Biochemist: The target is a bacterial cupin type-2 domain-containing protein: MEVVRLWEEEGVTVPEPYHRHIKIVLAPDKRNVAEITFSHVAIYPHGKTDYHSHDRPELIIVTAGRGKSICDGREIQVEPDMALWAKAGEKHQMINECDEMMKLLTVFTPAYRAEDLLGGILEAARKDS

The starting minibinder is: QELSEEEQEEIDQIMKKNMLAQWRIQQKLMKKARKIGGAKGKEIAEALREQQEASMKAFFSSR

The predicted pose of the binder on its target:
Amino acid sequence: MEVVRLWEEEGVTVPEPYHRHIKIVLAPDKRNVAEITFSHVAIYPHGKTDYHSHDRPELIIVTAGRGKSICDGREIQVEPDMALWAKAGEKHQMINECDEMMKLLTVFTPAYRAEDLLGGILEAARKDS
Amino acid sequence: QELSEEEQEEIDQIMKKNMLAQWRIQQKLMKKARKIGGAKGKEIAEALREQQEASMKAFFSSR
Repeated sequence: MEVVRLWEEEGVTVPEPYHRHIKIVLAPDKRNVAEITFSHVAIYPHGKTDYHSHDRPELIIVTAGRGKSICDGREIQVEPDMALWAKAGEKHQMINECDEMMKLLTVFTPAYRAEDLLGGILEAARKDS
Repeated sequence: QELSEEEQEEIDQIMKKNMLAQWRIQQKLMKKARKIGGAKGKEIAEALREQQEASMKAFFSSR
């Protein structure tokens, strides 16, 4: 059994315009997990992700904060205990509309290597800076 | 001097590859700092976090 205390996990802070702290916790190149890529994402107050898609599905669970998800032009209000299933190719964005951190647990299947997931995130943020 | 789209993409890929290589090394060193543990392990971990922040700043300022 692999046990991780998420509050102790090291992450990377992505700067504006997509200001958030990302912890890639389980992946083929993190703790040798081949089946999924699991991350903890903390979006700063009034922050957001970029509007993007992946070539595989993503489960997104909101554990703190409130705001909205934009998915293929539709707006969905989000709050804790909501789960969102982003299909492969489905463009989506998470927006924190509150004064506290919005916290997400995210799961990809099939797994991305952590290196590959991080590379895409950083590239998008650099291009839009 | 303006870069062509191909030249800019090539540089972007090199910068990304460099950042990811630094991140891989940082992950290995952080693992060693955790094995050391205690006050010394925590000091090393903090220095590694500061290095990572500086690398991130350089990566984002280079475009």

Where do they meet?

Structural biologist: Mainly along the target's helical stretch from A114 to K127, and around its E10 and P15. The binder's two helices offer nonpolar side chains to target L118 and L122, and charged ones to E10, E115, E123 and R126. All structures and binding effects here are model predictions, not laboratory measurements.

Biochemist: Take the binder mutant R24N with F59H. Is predicted binding stronger or weaker?

Structural biologist: Much weaker, with no reliable pose. R24, in the first helix, forms a salt bridge with target E115, while F59, in the second, rests against target L122 and R126. Losing the charge or the nonpolar ring could be responsible.

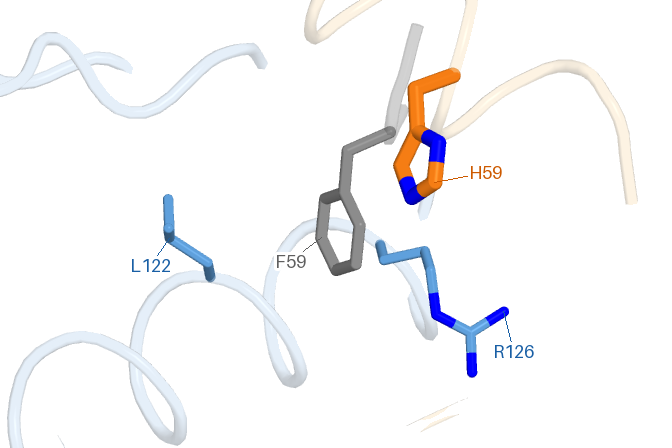
F59H near target L122 and R126, with the old side chain gray, the new one orange and target residues blue. These views use one predicted model apiece and draw its polar contacts as dashes; the text follows the consensus of the predictions, so the two can differ.

Biochemist: A colleague expects K16S with F59I to bind more poorly than the incumbent, our best design so far. Does the prediction agree?

Structural biologist: Yes, far more poorly. The model cannot place it confidently. Serine gives up K16's salt bridge to target E123 and probably its reach to G119, while isoleucine reshapes position 59.

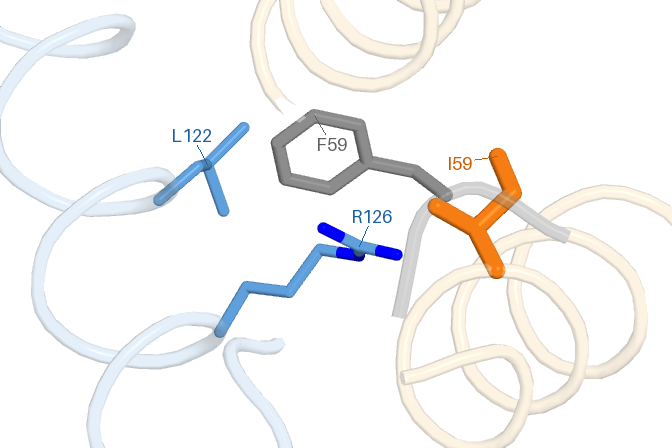
F59I beside target L122 and R126.

Biochemist: Which way, if any, does L20K with F59E move predicted binding?

Structural biologist: Sharply downward, without a dependable pose. Binder L20 lies against target E115, L118 and G119. Both substitutions bring charges near target leucines, where shedding water is probably costly.

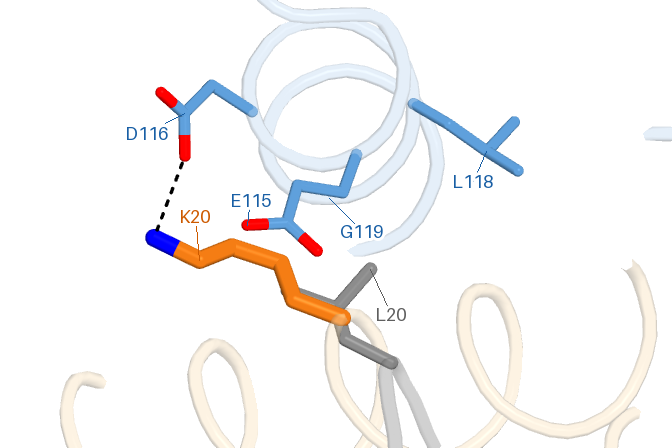
L20K with target E115, D116, L118 and G119.

Biochemist: By your estimate, does R24A with F59D strengthen, weaken or preserve binding?

Structural biologist: It greatly weakens predicted binding, and no convincing complex emerges. Alanine cannot pair with target E115, and aspartate is a poor cover for L122. Either might be enough.

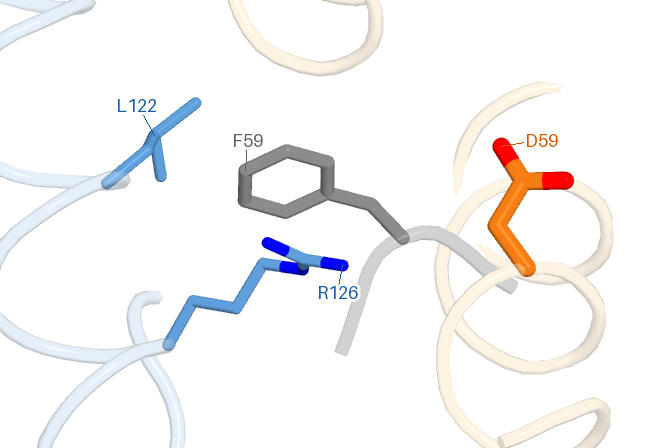
F59D, laid onto the earlier design's pose, near target L122 and R126.

Biochemist: F60I with R63Q: stronger or weaker in the model?

Structural biologist: Neither; about equal, so the incumbent stays. I60 retains target P15, A125 and R126 but loses L122. The terminal Q63 only grazes R126, giving up arginine's packing there and on K127, but also its like-charge clash. Those effects may cancel.

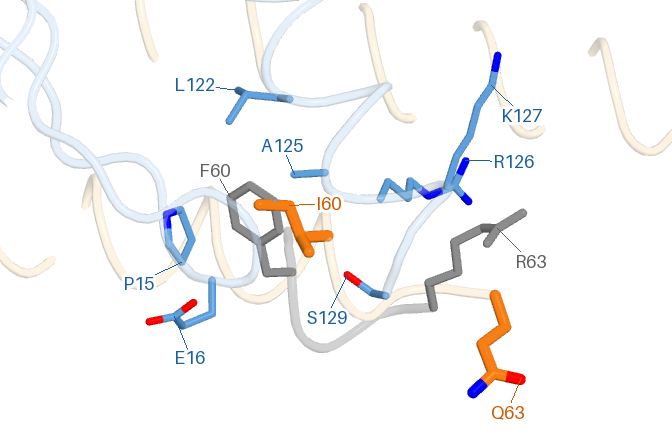
F60I and R63Q with target P15, E16, L122, A125, R126, K127 and S129.

Biochemist: My colleague thinks R49Q with F59Q binds more poorly. Is that the prediction?

Structural biologist: No, predicted binding is comparable, and neither substitution is kept. Position 49 loses its salt bridge to target E10, and Q59 holds only the backbone hydrogen bond to R126. New packing, including binder W23 and Q52 against target V12, may compensate. A ring at 59 is apparently not indispensable.

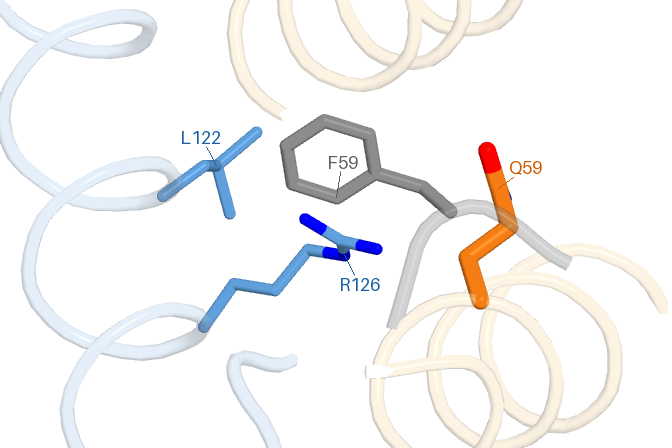
F59Q next to target L122 and R126.

Biochemist: In what direction does R24E alone shift computed binding?

Structural biologist: Steeply downward, leaving no trustworthy pose. An acid replaces the salt-bridge partner of target E115, presumably turning attraction into repulsion. This isolates position 24, and suggests its loss also matters in the asparagine and alanine mutants.

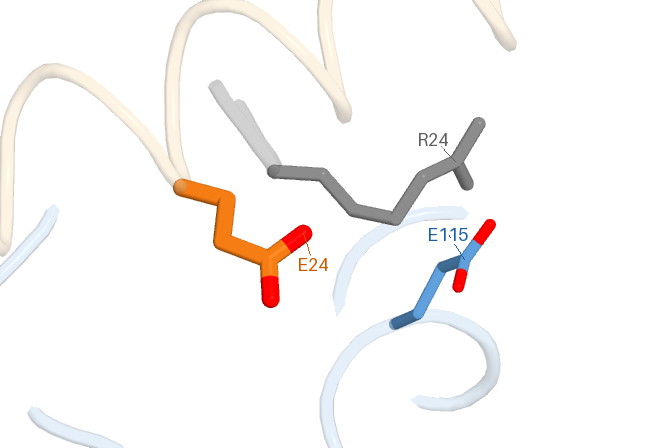
R24E facing target E115.

Biochemist: What is your estimate for D12Y with R34K?

Structural biologist: It weakens binding, by this estimate. Binder K34 keeps the salt bridge to target E10 and adds a hydrogen bond to E8's backbone. Y12 trades aspartate's salt bridge with target R126 for packing on E123 and R126 and a hydrogen bond to L122's backbone. Neighbouring binder Q13, M15 and K16 each lose a contact, so the bulky ring may be disruptive.

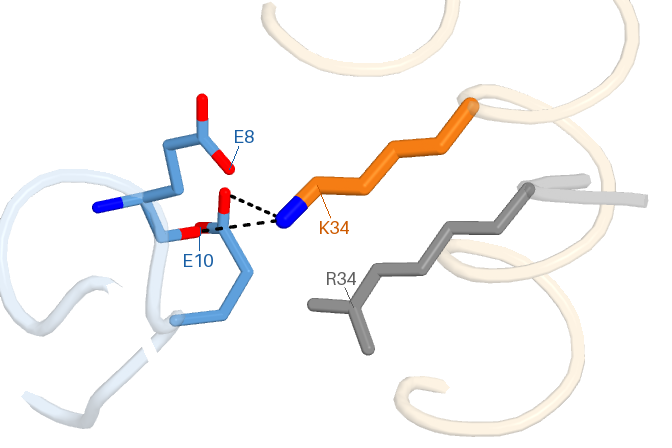
R34K with target E8 and E10.

Biochemist: Which word fits the prediction for Q27D with F60Y, stronger or weaker?

Structural biologist: Weaker, by a wide margin, and its placement is uncertain. Binder Q27 hydrogen-bonds to target K30, which the shorter aspartate might not reach. Tyrosine's hydroxyl might crowd the surface around target P15 and A125. The contacts don't settle it.

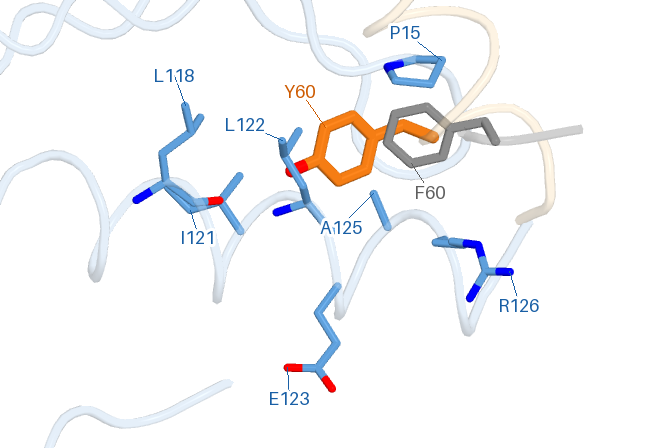
F60Y, laid onto the earlier design's pose, with target P15, L118, I121, L122, E123, A125 and R126.

Biochemist: Is my colleague right that M56V should bind more poorly than the incumbent?

Structural biologist: No, it is predicted to bind more strongly and becomes the incumbent. In the second helix, methionine touches target V12 and L122, whereas valine touches P15 and L122. Binder Q52 picks up V12, F59 gains E123 and F60 gains S129, although M15 and R63 lose some packing. A compact nonpolar side chain probably lets this helix settle better.

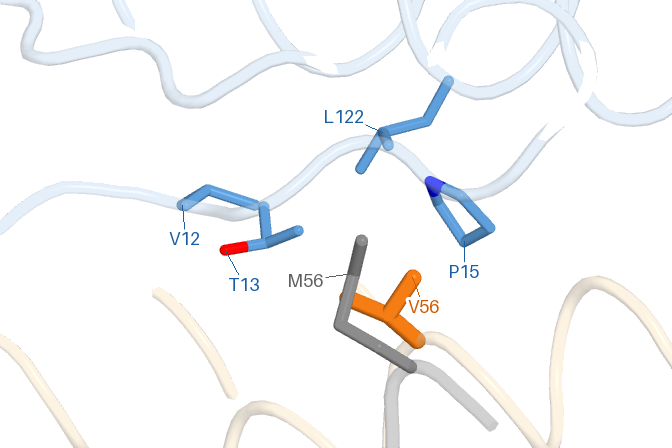
M56V among target V12, T13, P15 and L122.

Biochemist: Where does adding F59Y with F60H move predicted binding?

Structural biologist: Upward, and both are carried forward. Y59 preserves phenylalanine's contacts with target L122, E123 and R126. H60 lets go of L122 and R126, stays against P15, A125 and S129, and hydrogen-bonds to the backbone of target E16. That bond is a plausible benefit, but neither substitution appears alone.

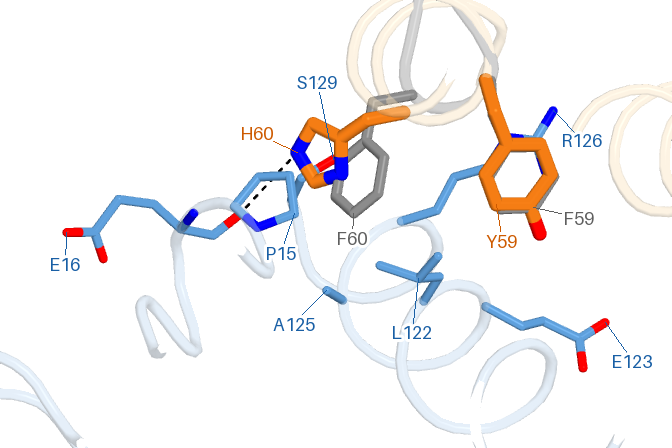
F59Y and F60H with target P15, E16, L122, E123, A125, R126 and S129.

Biochemist: Would you estimate that K16E with L20F strengthens, weakens or preserves binding?

Structural biologist: It severely weakens predicted binding, and the model finds no firm arrangement. Glutamate would face target E123, lysine's former partner, while phenylalanine may be too large for leucine's place against L118 and G119.

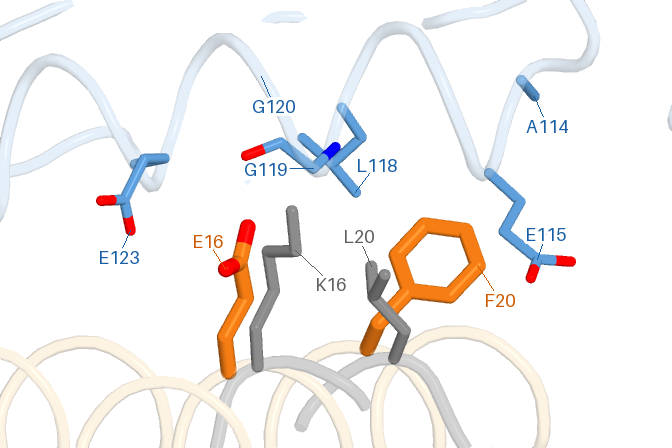
K16E and L20F with target A114, E115, L118, G119, G120 and E123.

Biochemist: Is Q27S with Y59D predicted to be stronger or weaker?

Structural biologist: Far weaker, with no credible pose. Q27 only brushes target K30 in the incumbent, so I suspect position 59 more: aspartate removes the ring covering target L122 and brings negative charge near E123.

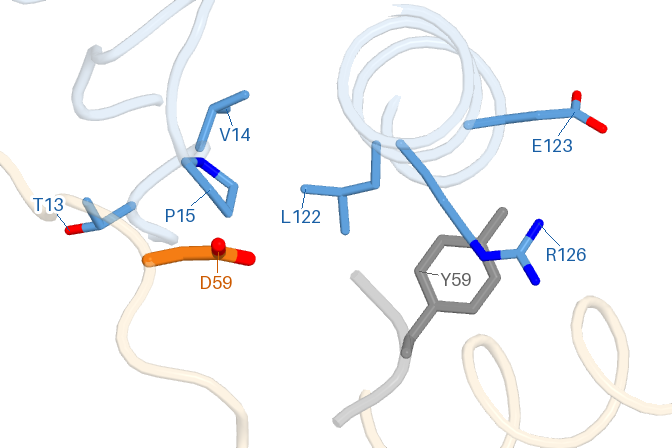
Y59D, laid onto the earlier design's pose, with target T13, V14, P15, L122, E123 and R126.

Biochemist: My colleague expects poorer binding from Q52D with V56N. Does the model?

Structural biologist: Yes, much poorer, and it gives no settled pose. Binder Q52 just skims target G11 and V12, but V56 sits against P15 and L122. Asparagine likely suits that nonpolar patch badly, and both new residues are weak helix formers.

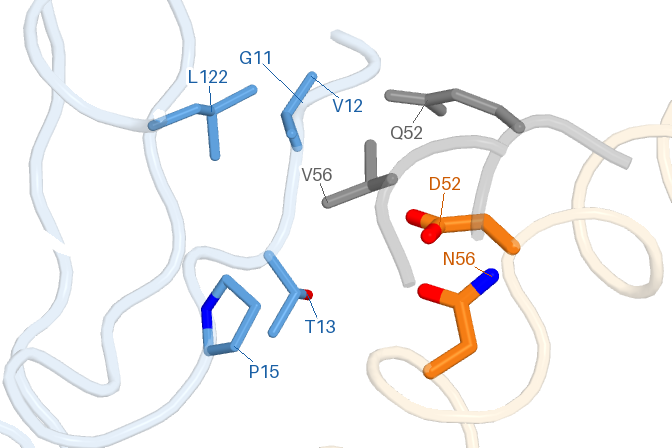
Q52D and V56N with target G11, V12, T13, P15 and L122.

Biochemist: Which direction does the prediction take for D12L with R49S?

Structural biologist: Far downward, with the pose unresolved. Two salt bridges are removed, binder D12 to target R126 and binder R49 to target E10. The earlier R49Q mutant tolerates losing the latter, which hints at D12, though the background differs.

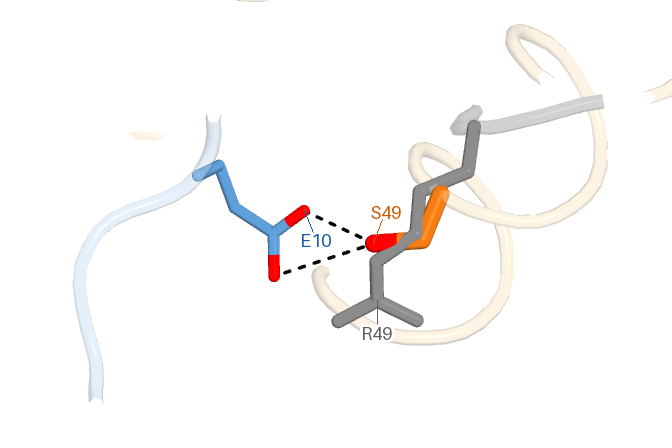
R49S near target E10.

Biochemist: And your estimate for Q26N with R34K?

Structural biologist: It strengthens binding, by this estimate, and becomes the incumbent. Neither residue at binder position 26 touches the target steadily. R34 by now only grazes target E8 to E10, whereas K34 packs against E10, forms a salt bridge with it and hydrogen-bonds to E8's backbone. That may explain the gain and implicate D12Y in the earlier pairing, but R34K is never isolated.

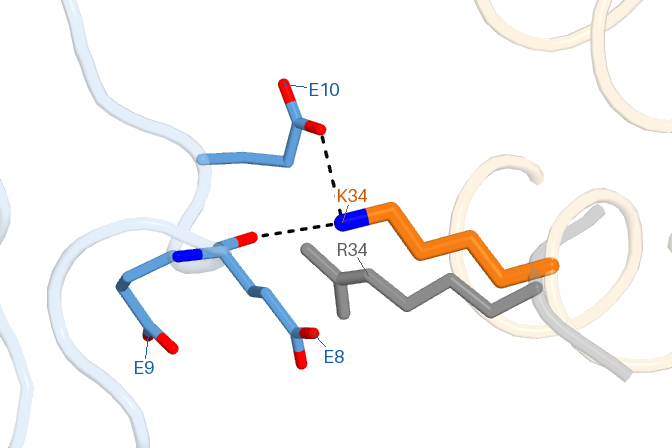
R34K alongside target E8, E9 and E10.

Biochemist: R63V: stronger or weaker, as modelled?

Structural biologist: Neither; about level, so arginine stays. R63 lies against target R126 and K127 and hydrogen-bonds to R126 and S129, while valine merely brushes R126. Those terminal contacts seem to add little.

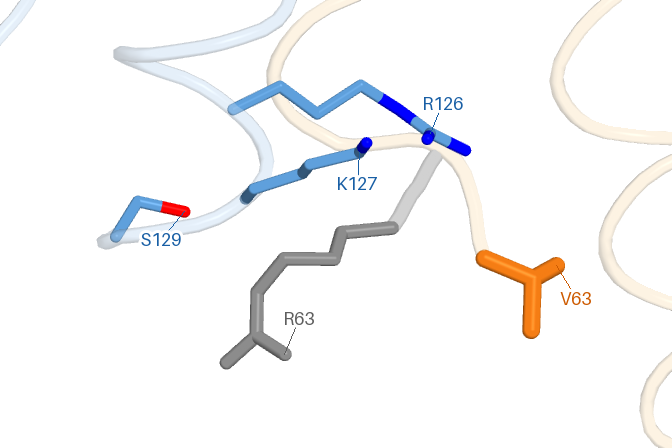
R63V with target R126, K127 and S129.

Biochemist: Which design is best overall?

Structural biologist: The one carrying Q26N, R34K, M56V, F59Y and F60H, predicted with a confident interface to bind far better than the start: QELSEEEQEEIDQIMKKNMLAQWRINQKLMKKAKKIGGAKGKEIAEALREQQEASVKAYHSSR

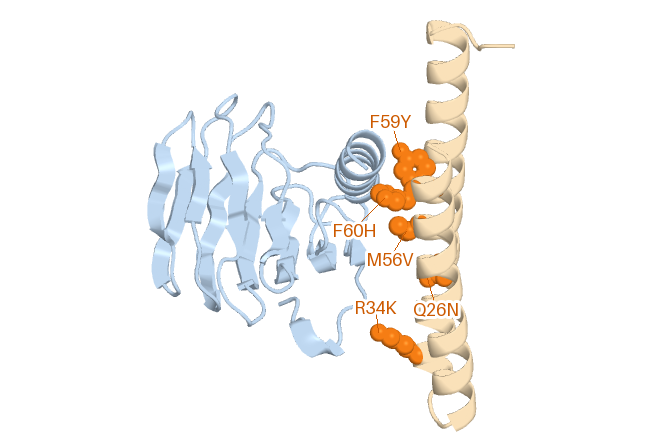
The final complex, with the target pale blue, the binder pale orange and side chains that differ from the start as orange spheres.

Biochemist: What does this target want from a binder?

Structural biologist: The predictions favor a nonpolar centre flanked by complementary charges. Binder L20 and W23 cover target L118, while M19, a compact V56 and Y59 gather around L122. H60 meets target P15 and hydrogen-bonds to the backbone of target E16. Around them, binder K16, R24 and K34 pair with target E123, E115 and E10, and binder D12 with R126. Position 63 is forgiving.

They disfavor an acid at 24 most directly. From paired substitutions, they also argue against acids at 16 or 59, lysine or phenylalanine at 20, asparagine at 56, and giving up the aspartate at 12.